Student: What is the starting design, and how does it sit on its target?

Tutor: The target is a DUF3168 domain-containing protein from Azospirillum: MSTAADTLQAALYARLTAALAPVPVFDGAPAGQSYPYATIGDVSASAGPLVDVETEEHLVTVHVWSDQGGYTETNTLLASIKTALHDRPLTVAGFEPVRPVYRSSTAFTQPDGVIRHGVIQFRALIVRP

The starting design is a 65-residue minibinder: GYTEAELEKLIRQVEYRMWTYGQQQPAILHSGSRDLREFFRVQDKFEAAAAEHARLMAQLEAVQQ

In silico complex, binder last:
């Protein structure tokens, strides 16, 4: 049986690939990938009280990367991800549908002074059937 | 208060810290221990840096007006 994190990541990939087209989504970007693009980052279980009640809480992180000056493209992509995921059910194989809840986002410039990096995070509760 | 040039320097410094924390988190998850306590401790540091970054960006915007 796939872990809850693995199946949630697959569902996120499907939803975000559709929502962000033609901007590609990866779980690890290929070397030399052109900007912009998004990656699905860390999906992790938290140790909250949900562990003792058939549920798991996961922190979902999605990254966006842009080489355009300023933050317009980065912020547009972050907003699209939020619209695609916040409080919208995902079909997660082997589990009840999951509704990610927006937690935070930020956009900042990488050390090279050129690449903009956006980070958006959600909480996701997975209830075992 | 800080000048525009000082704010830009402070912003680059906090952006470097945010980048550093972002590198640490995948490394923790891919380690054999997969230490979730350390992962979330680094997450707290990233969030604190992001909050400082937002404050500095707001100050920079105000100075540029």
């Amino acid at each position: 049986m796939s872990t809850a994190a693995d199946t949630l990541q697959a569902a996120l990939y499907a939803r975000l690939t559709a929502a962000l087209a033609p901007v590609p989504v990866f779980d690890g970007a290929p070397a030399g990938q052109s900007y912009p693009y998004a990656t699905i980052g860390d999906v992790s279980a938290s140790a909250g009280p949900l562990v003792d009640v058939e549920t798991e809480e996961h922190l979902v992180t999605v990254h966006v990367w842009s080489d355009q000056g300023g933050y317009t493209e980065t912020n547009t992509l972050l907003a699209s991800i939020k619209t695609a995921l916040h409080d919208r059910p995902l079909t997660v194989a082997g589990f009840e549908p999951v509704r990610p809840v927006y937690r935070s986002s930020t956009a900042f410039t990488q050390p090279d002074g050129v690449i903009r990096h956006g980070v958006i995070q959600f909480r996701a509760l997975i209830v075992r059937p | 208060g800080y000048t525009e040039a000082e704010l830009e320097k402070l912003i680059r410094q906090v952006e470097y810290r945010m980048w550093t924390y972002g590198q640490q988190q995948p490394a923790i998850l891919h380690s054999g221990s997969r230490d979730l306590r350390e992962f979330f401790r680094v997450q707290d540091k990233f969030e604190a840096a992001a909050a400082e970054h937002a404050r500095l960006m707001a100050q920079l915007e105000a100075v540029q007006q």

It lays two helices across the target's strands and neighboring loops. On the first helix, Glu15 and Met18 meet the target's Phe108, while Tyr16 and Trp19 rest on its Pro111. On the second, Phe40 and Gln43 cover the target's Leu59, Phe46 lies against its Thr106, Phe108 and Val119, and His53 also reaches Phe108. All structures and binding effects here are model predictions, so experiments might show something different.

Student: What happens with lysine in place of the binder's Ala50, which sits against the target's Thr106?

Tutor: That mutation is predicted to destabilize the complex severely, and the mutant has no reliable docked arrangement. A plausible reason is that a position tucked against a strand leaves a charged amino group too little access to water.

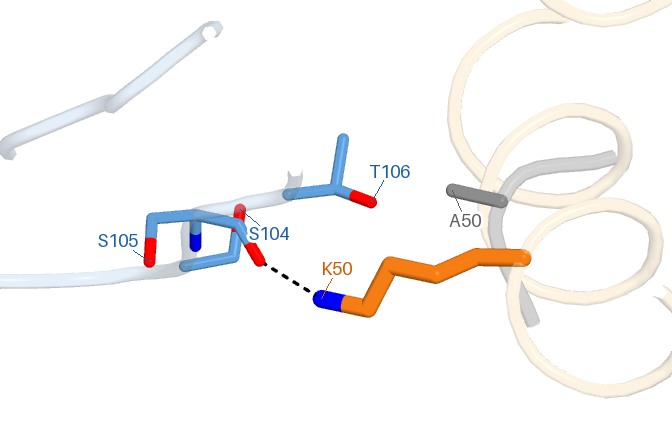
Lysine in place of Ala50 near the target's Ser104, Ser105 and Thr106, with the old side chain gray, the new one orange and target residues blue. The close-ups each come from a single predicted structure, whose polar contacts are dashed; the text follows the consensus of the predictions, so the two can differ.

Student: The binder's Gln25 only grazes the target's Asp42. What about arginine in place of Gln25?

Tutor: Affinity is expected to fall sharply, and the binder's placement becomes uncertain. Arginine could in principle pair with aspartate, but nothing supports such a pairing here. The faint original contact doesn't explain so large a loss.

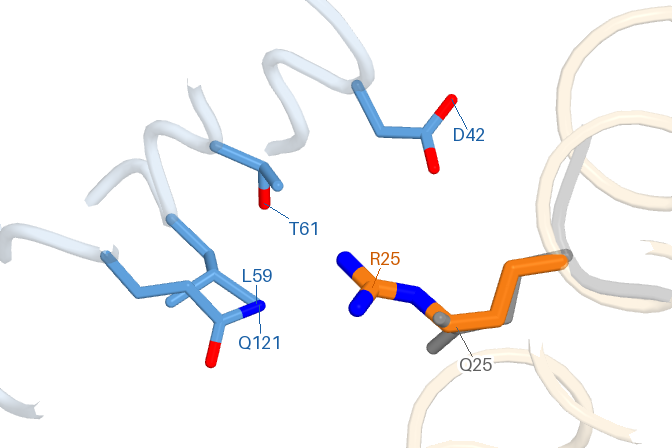
Arginine in place of Gln25, laid onto the earlier design's pose, with the target's Asp42, Leu59, Thr61 and Gln121.

Student: Leu29 of the binder leans on that same Asp42. How does valine in place of Leu29 fare?

Tutor: It is predicted to destabilize the complex greatly. Yet valine still touches Asp42, the binder's Arg12 gains hydrogen bonds to the backbone of the target's Gln110 and Pro111, and its Phe39 reaches the target's Leu59. These contacts don't account for the outcome. Valine branches close to the backbone and suits helices less well than leucine, which may be the cost.

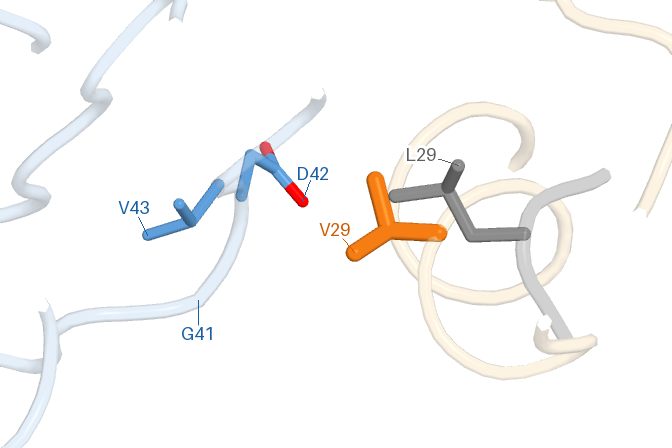
Valine in place of Leu29 beside the target's Gly41, Asp42 and Val43.

Student: The binder's Glu15 lies against the target's Phe108 and Thr109 and hydrogen-bonds to the Thr109 backbone. What does glutamine in place of Glu15 do?

Tutor: A large reduction in affinity is expected, with no dependable binding mode left. Glutamine has nearly the same shape but is neutral. I infer that the carboxylate matters, perhaps because it accepts a backbone hydrogen bond more strongly than an amide does.

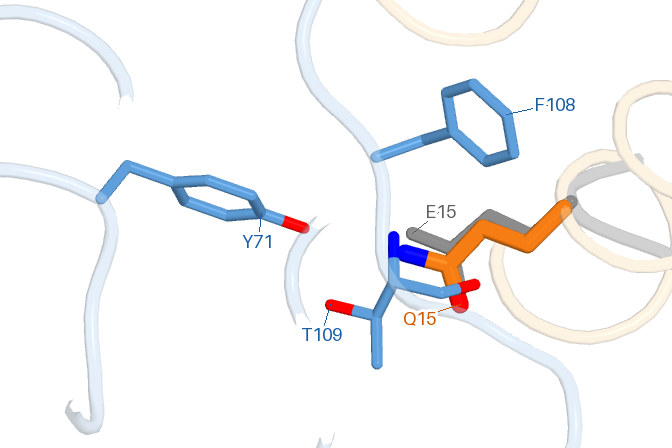
Glutamine in place of Glu15, laid onto the earlier design's pose, with the target's Tyr71, Phe108 and Thr109.

Student: And alanine in place of Glu15, at that same contact with Phe108 and Thr109?

Tutor: This too is predicted to destabilize the complex badly, leaving the docking unresolved. Alanine favors helices, but its methyl group cannot make the hydrogen bond and probably falls short of the surface glutamate covers.

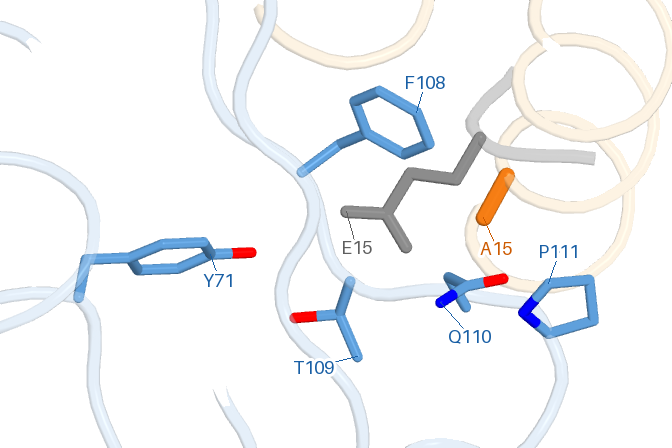
Alanine in place of Glu15 near the target's Tyr71, Phe108, Thr109, Gln110 and Pro111.

Student: On the binder's second helix, Phe40 covers the target's Ser46 and Leu59. What follows from lysine in place of Phe40?

Tutor: The mutant is expected to have much lower affinity, and no trustworthy pose emerges. Leu59 offers a hydrocarbon surface, which likely needs a nonpolar partner rather than a side chain ending in a charge.

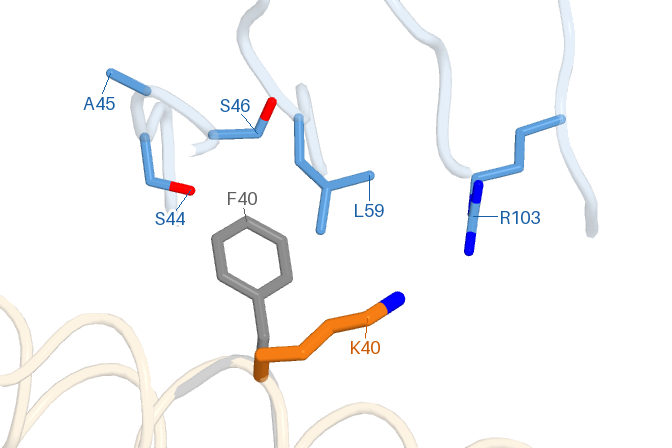
Lysine in place of Phe40, laid onto the earlier design's pose, with the target's Ser44, Ala45, Ser46, Leu59 and Arg103.

Student: The binder's Gly22 has no lasting contact with the target. What about leucine in place of Gly22?

Tutor: That is predicted to stabilize the complex, and this mutant replaces the starting design as the current lead. Leu22 settles against the target's His63 and Phe108, while the binder's Phe46 loses touch with Phe108. Leucine probably fills space beside those rings that glycine leaves empty, and it may also steady the helix.

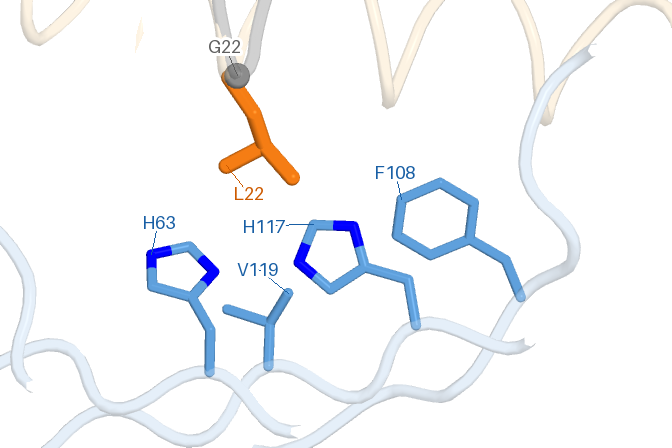
Leucine in place of Gly22 among the target's His63, Phe108, His117 and Val119.

Student: With Leu22 kept, what does serine do in place of Thr3, a binder loop residue with no steady target contact?

Tutor: Predicted affinity is essentially unchanged, so the current lead keeps threonine. Serine makes no steady contact either, and exchanging small hydroxyl side chains away from the interface presumably matters little.

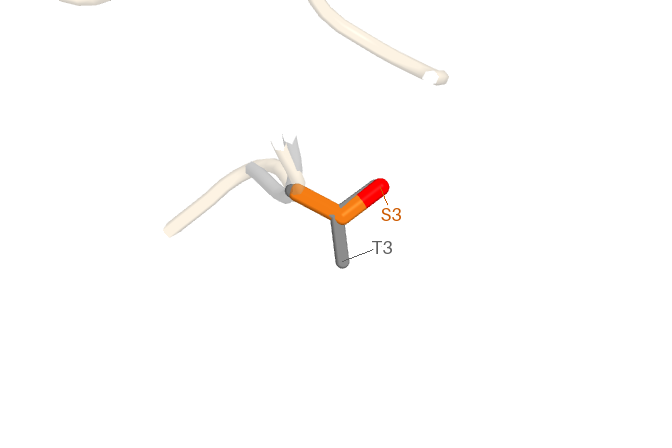
Serine in place of Thr3, with no target residue close enough to be drawn.

Student: Pro26, in the binder's first helix, just brushes the target's Asp42. How about aspartate in place of Pro26?

Tutor: This mutation is expected to enhance affinity, and the current lead now carries both Leu22 and Asp26. The aspartate itself has no persistent target contact, but the binder's Trp19 now reaches the target's Gln110. The benefit may be indirect: proline lacks the backbone NH that helices use for hydrogen bonding, so removing it could let this helix sit better.

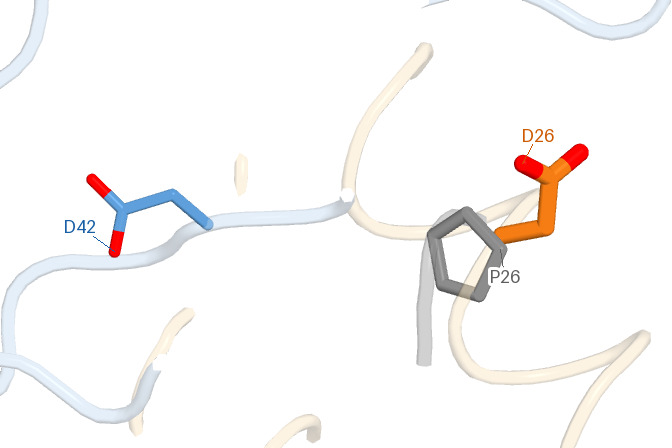
Aspartate in place of Pro26 near the target's Asp42.

Student: In this lead, Glu15 still meets the target's Phe108 and Thr109, backbone hydrogen bond included. What happens with lysine in place of Glu15?

Tutor: Strong destabilization of the complex is predicted, and the binder has no convincing position on the target. Lysine reverses the charge and donates hydrogen bonds, whereas this spot appears to need an acceptor.

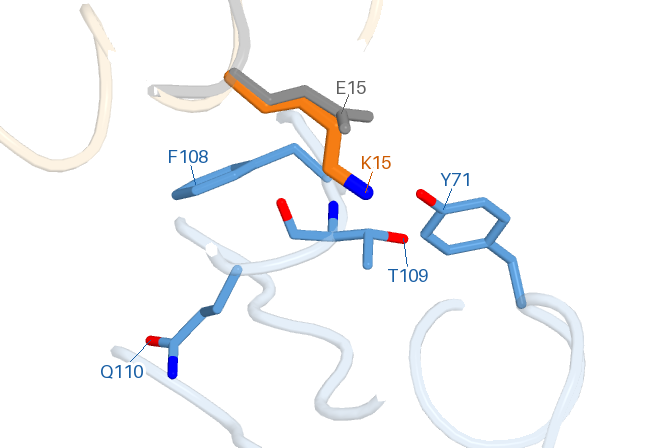
Lysine in place of Glu15, laid onto the earlier design's pose, with the target's Tyr71, Phe108, Thr109 and Gln110.

Student: What about isoleucine in place of Glu15, facing the same Phe108 and Thr109?

Tutor: It is expected to reduce affinity steeply, again without a reliable pose. Isoleucine could offer Phe108 a nonpolar surface, but its side chain cannot bond to the Thr109 backbone. Glutamine, alanine, lysine and isoleucine all lack a carboxylate, the simplest explanation for their shared outcome.

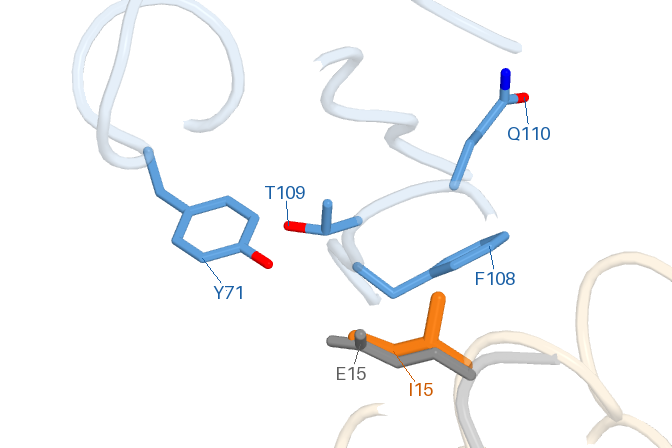
Isoleucine in place of Glu15, laid onto the earlier design's pose, with the target's Tyr71, Phe108, Thr109 and Gln110.

Student: The current lead's Met18 touches the target's Thr106 and Phe108. How does phenylalanine in place of Met18 turn out?

Tutor: The complex is predicted to be far less stable. The new ring keeps the Phe108 contact but loses Thr106, and the binder's Leu22 parts from the target's His63, although its Phe40 picks up the target's Ser44. A rigid ring probably cannot follow this surface as flexible methionine does, and so disturbs the nearby packing.

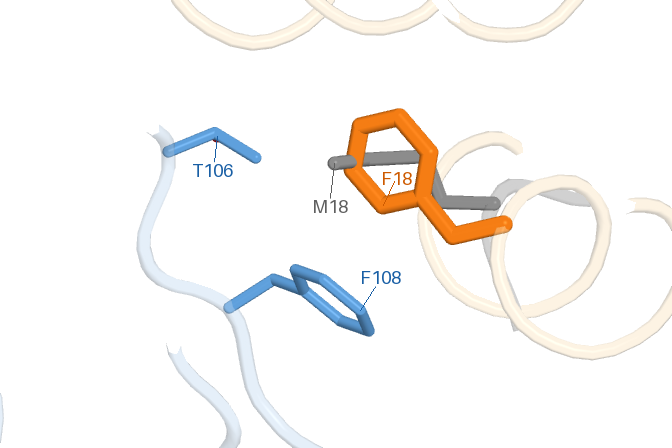
Phenylalanine in place of Met18 beside the target's Thr106 and Phe108.

Student: The binder's Leu36 has only a glancing contact with the target's Ser44. What about asparagine in place of Leu36?

Tutor: Little change in affinity is expected, and the current lead stands. Asn36 rests on the target's Val43 and hydrogen-bonds to the Ser44 backbone, and the binder's Phe40 also reaches Ser44. The new bond may merely repay the cost of pulling those polar groups away from water.

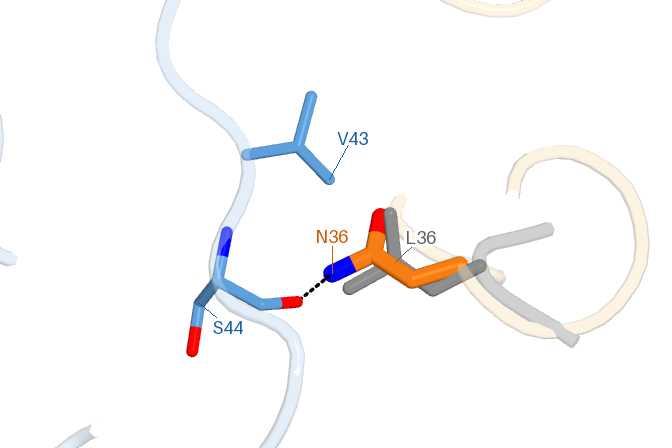
Asparagine in place of Leu36 next to the target's Val43 and Ser44.

Student: Back at the binder's contact with the target's Thr106, what does methionine in place of Ala50 do?

Tutor: The predicted stability of the complex stays about level, so alanine remains. Met50 touches Thr106, while the binder's Phe46 gives up that contact. Since a long neutral side chain fits, lysine's problem was more likely charge than length, though lysine was placed in the starting design rather than this lead.

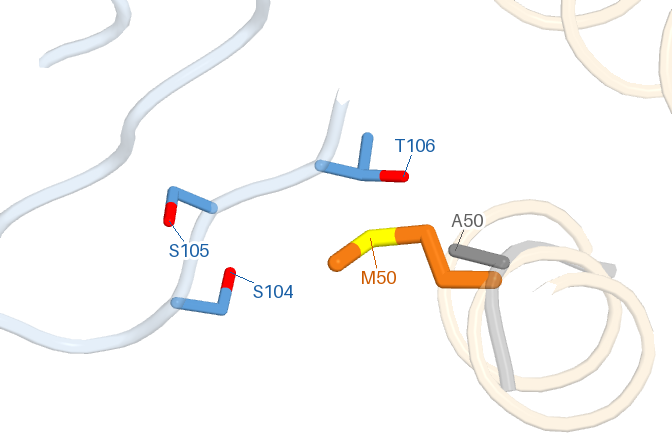
Methionine in place of Ala50 near the target's Ser104, Ser105 and Thr106.

Student: Phe40 in the current lead lies on the target's Ala45 and Leu59. And with methionine in place of Phe40?

Tutor: Affinity is expected to be much the same, and the lead retains phenylalanine. Methionine covers the same target residues. Taken with the lysine mutant, this suggests the patch needs nonpolar bulk, aromatic or not.

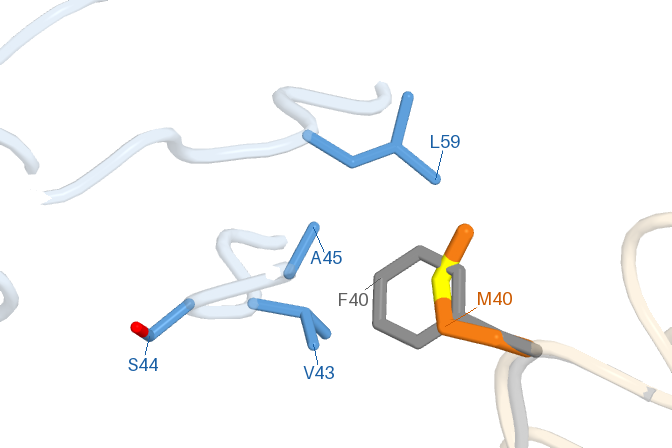
Methionine in place of Phe40 with the target's Val43, Ser44, Ala45 and Leu59.

Student: The binder's Glu47 forms a salt bridge with the target's Arg103. What comes of lysine in place of Glu47?

Tutor: It is predicted neither to stabilize nor to destabilize the complex appreciably, so it isn't carried forward. The salt bridge disappears, and Lys47 finds no steady partner. Water may already screen that charge pair, and lysine can probably turn away from the arginine.

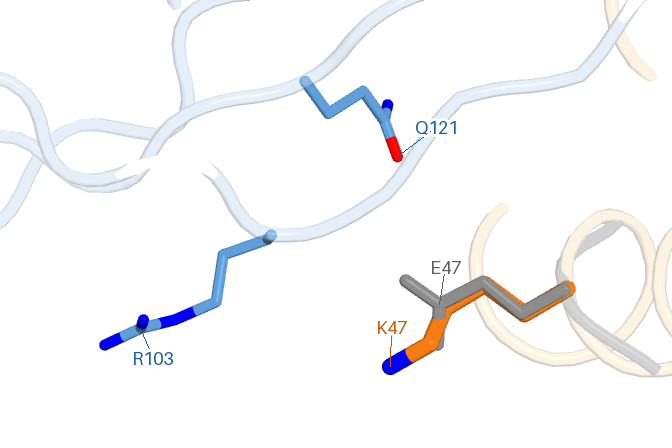
Lysine in place of Glu47 near the target's Arg103 and Gln121.

Student: Which design comes out best overall?

Tutor: The one with leucine in place of Gly22 and aspartate in place of Pro26. It has a confidently modelled interface and is expected to have much higher affinity than the starting design.

Its sequence is: GYTEAELEKLIRQVEYRMWTYLQQQDAILHSGSRDLREFFRVQDKFEAAAAEHARLMAQLEAVQQ

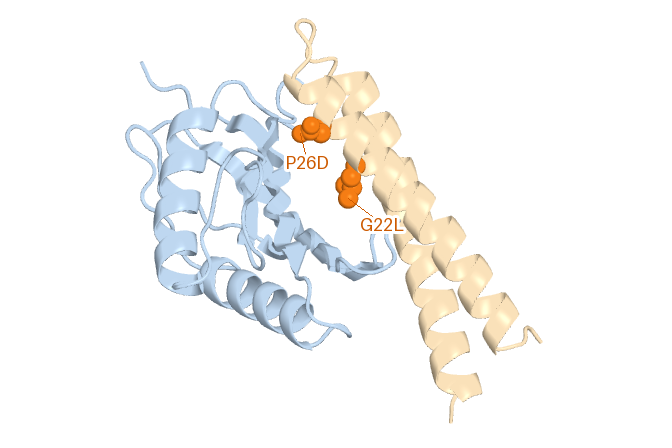
The whole final complex, with the target pale blue, the binder pale orange and the side chains that differ from the start as orange spheres.

Student: So what does this target want from a binder?

Tutor: The predictions favor glutamate at binder position 15, bonded to the target's Thr109 backbone, with flexible methionine at 18 and leucine at 22 around the target's Phe108. They prefer aspartate to proline at 26. Position 40 needs a sizeable nonpolar side chain over the target's Leu59, and position 50 accepts alanine or methionine against its Thr106. The binder's Tyr16, Trp19, Gln43, Phe46 and His53 also line the interface, with Gln43 hydrogen-bonded to the target's Gln121, but no mutant tests them.

The salt bridge from binder position 47 appears dispensable, and an added backbone hydrogen bond from 36 brings no clear predicted gain. The predictions argue against replacing Glu15, and against phenylalanine at 18, arginine at 25, valine at 29 and lysine at 40 or 50.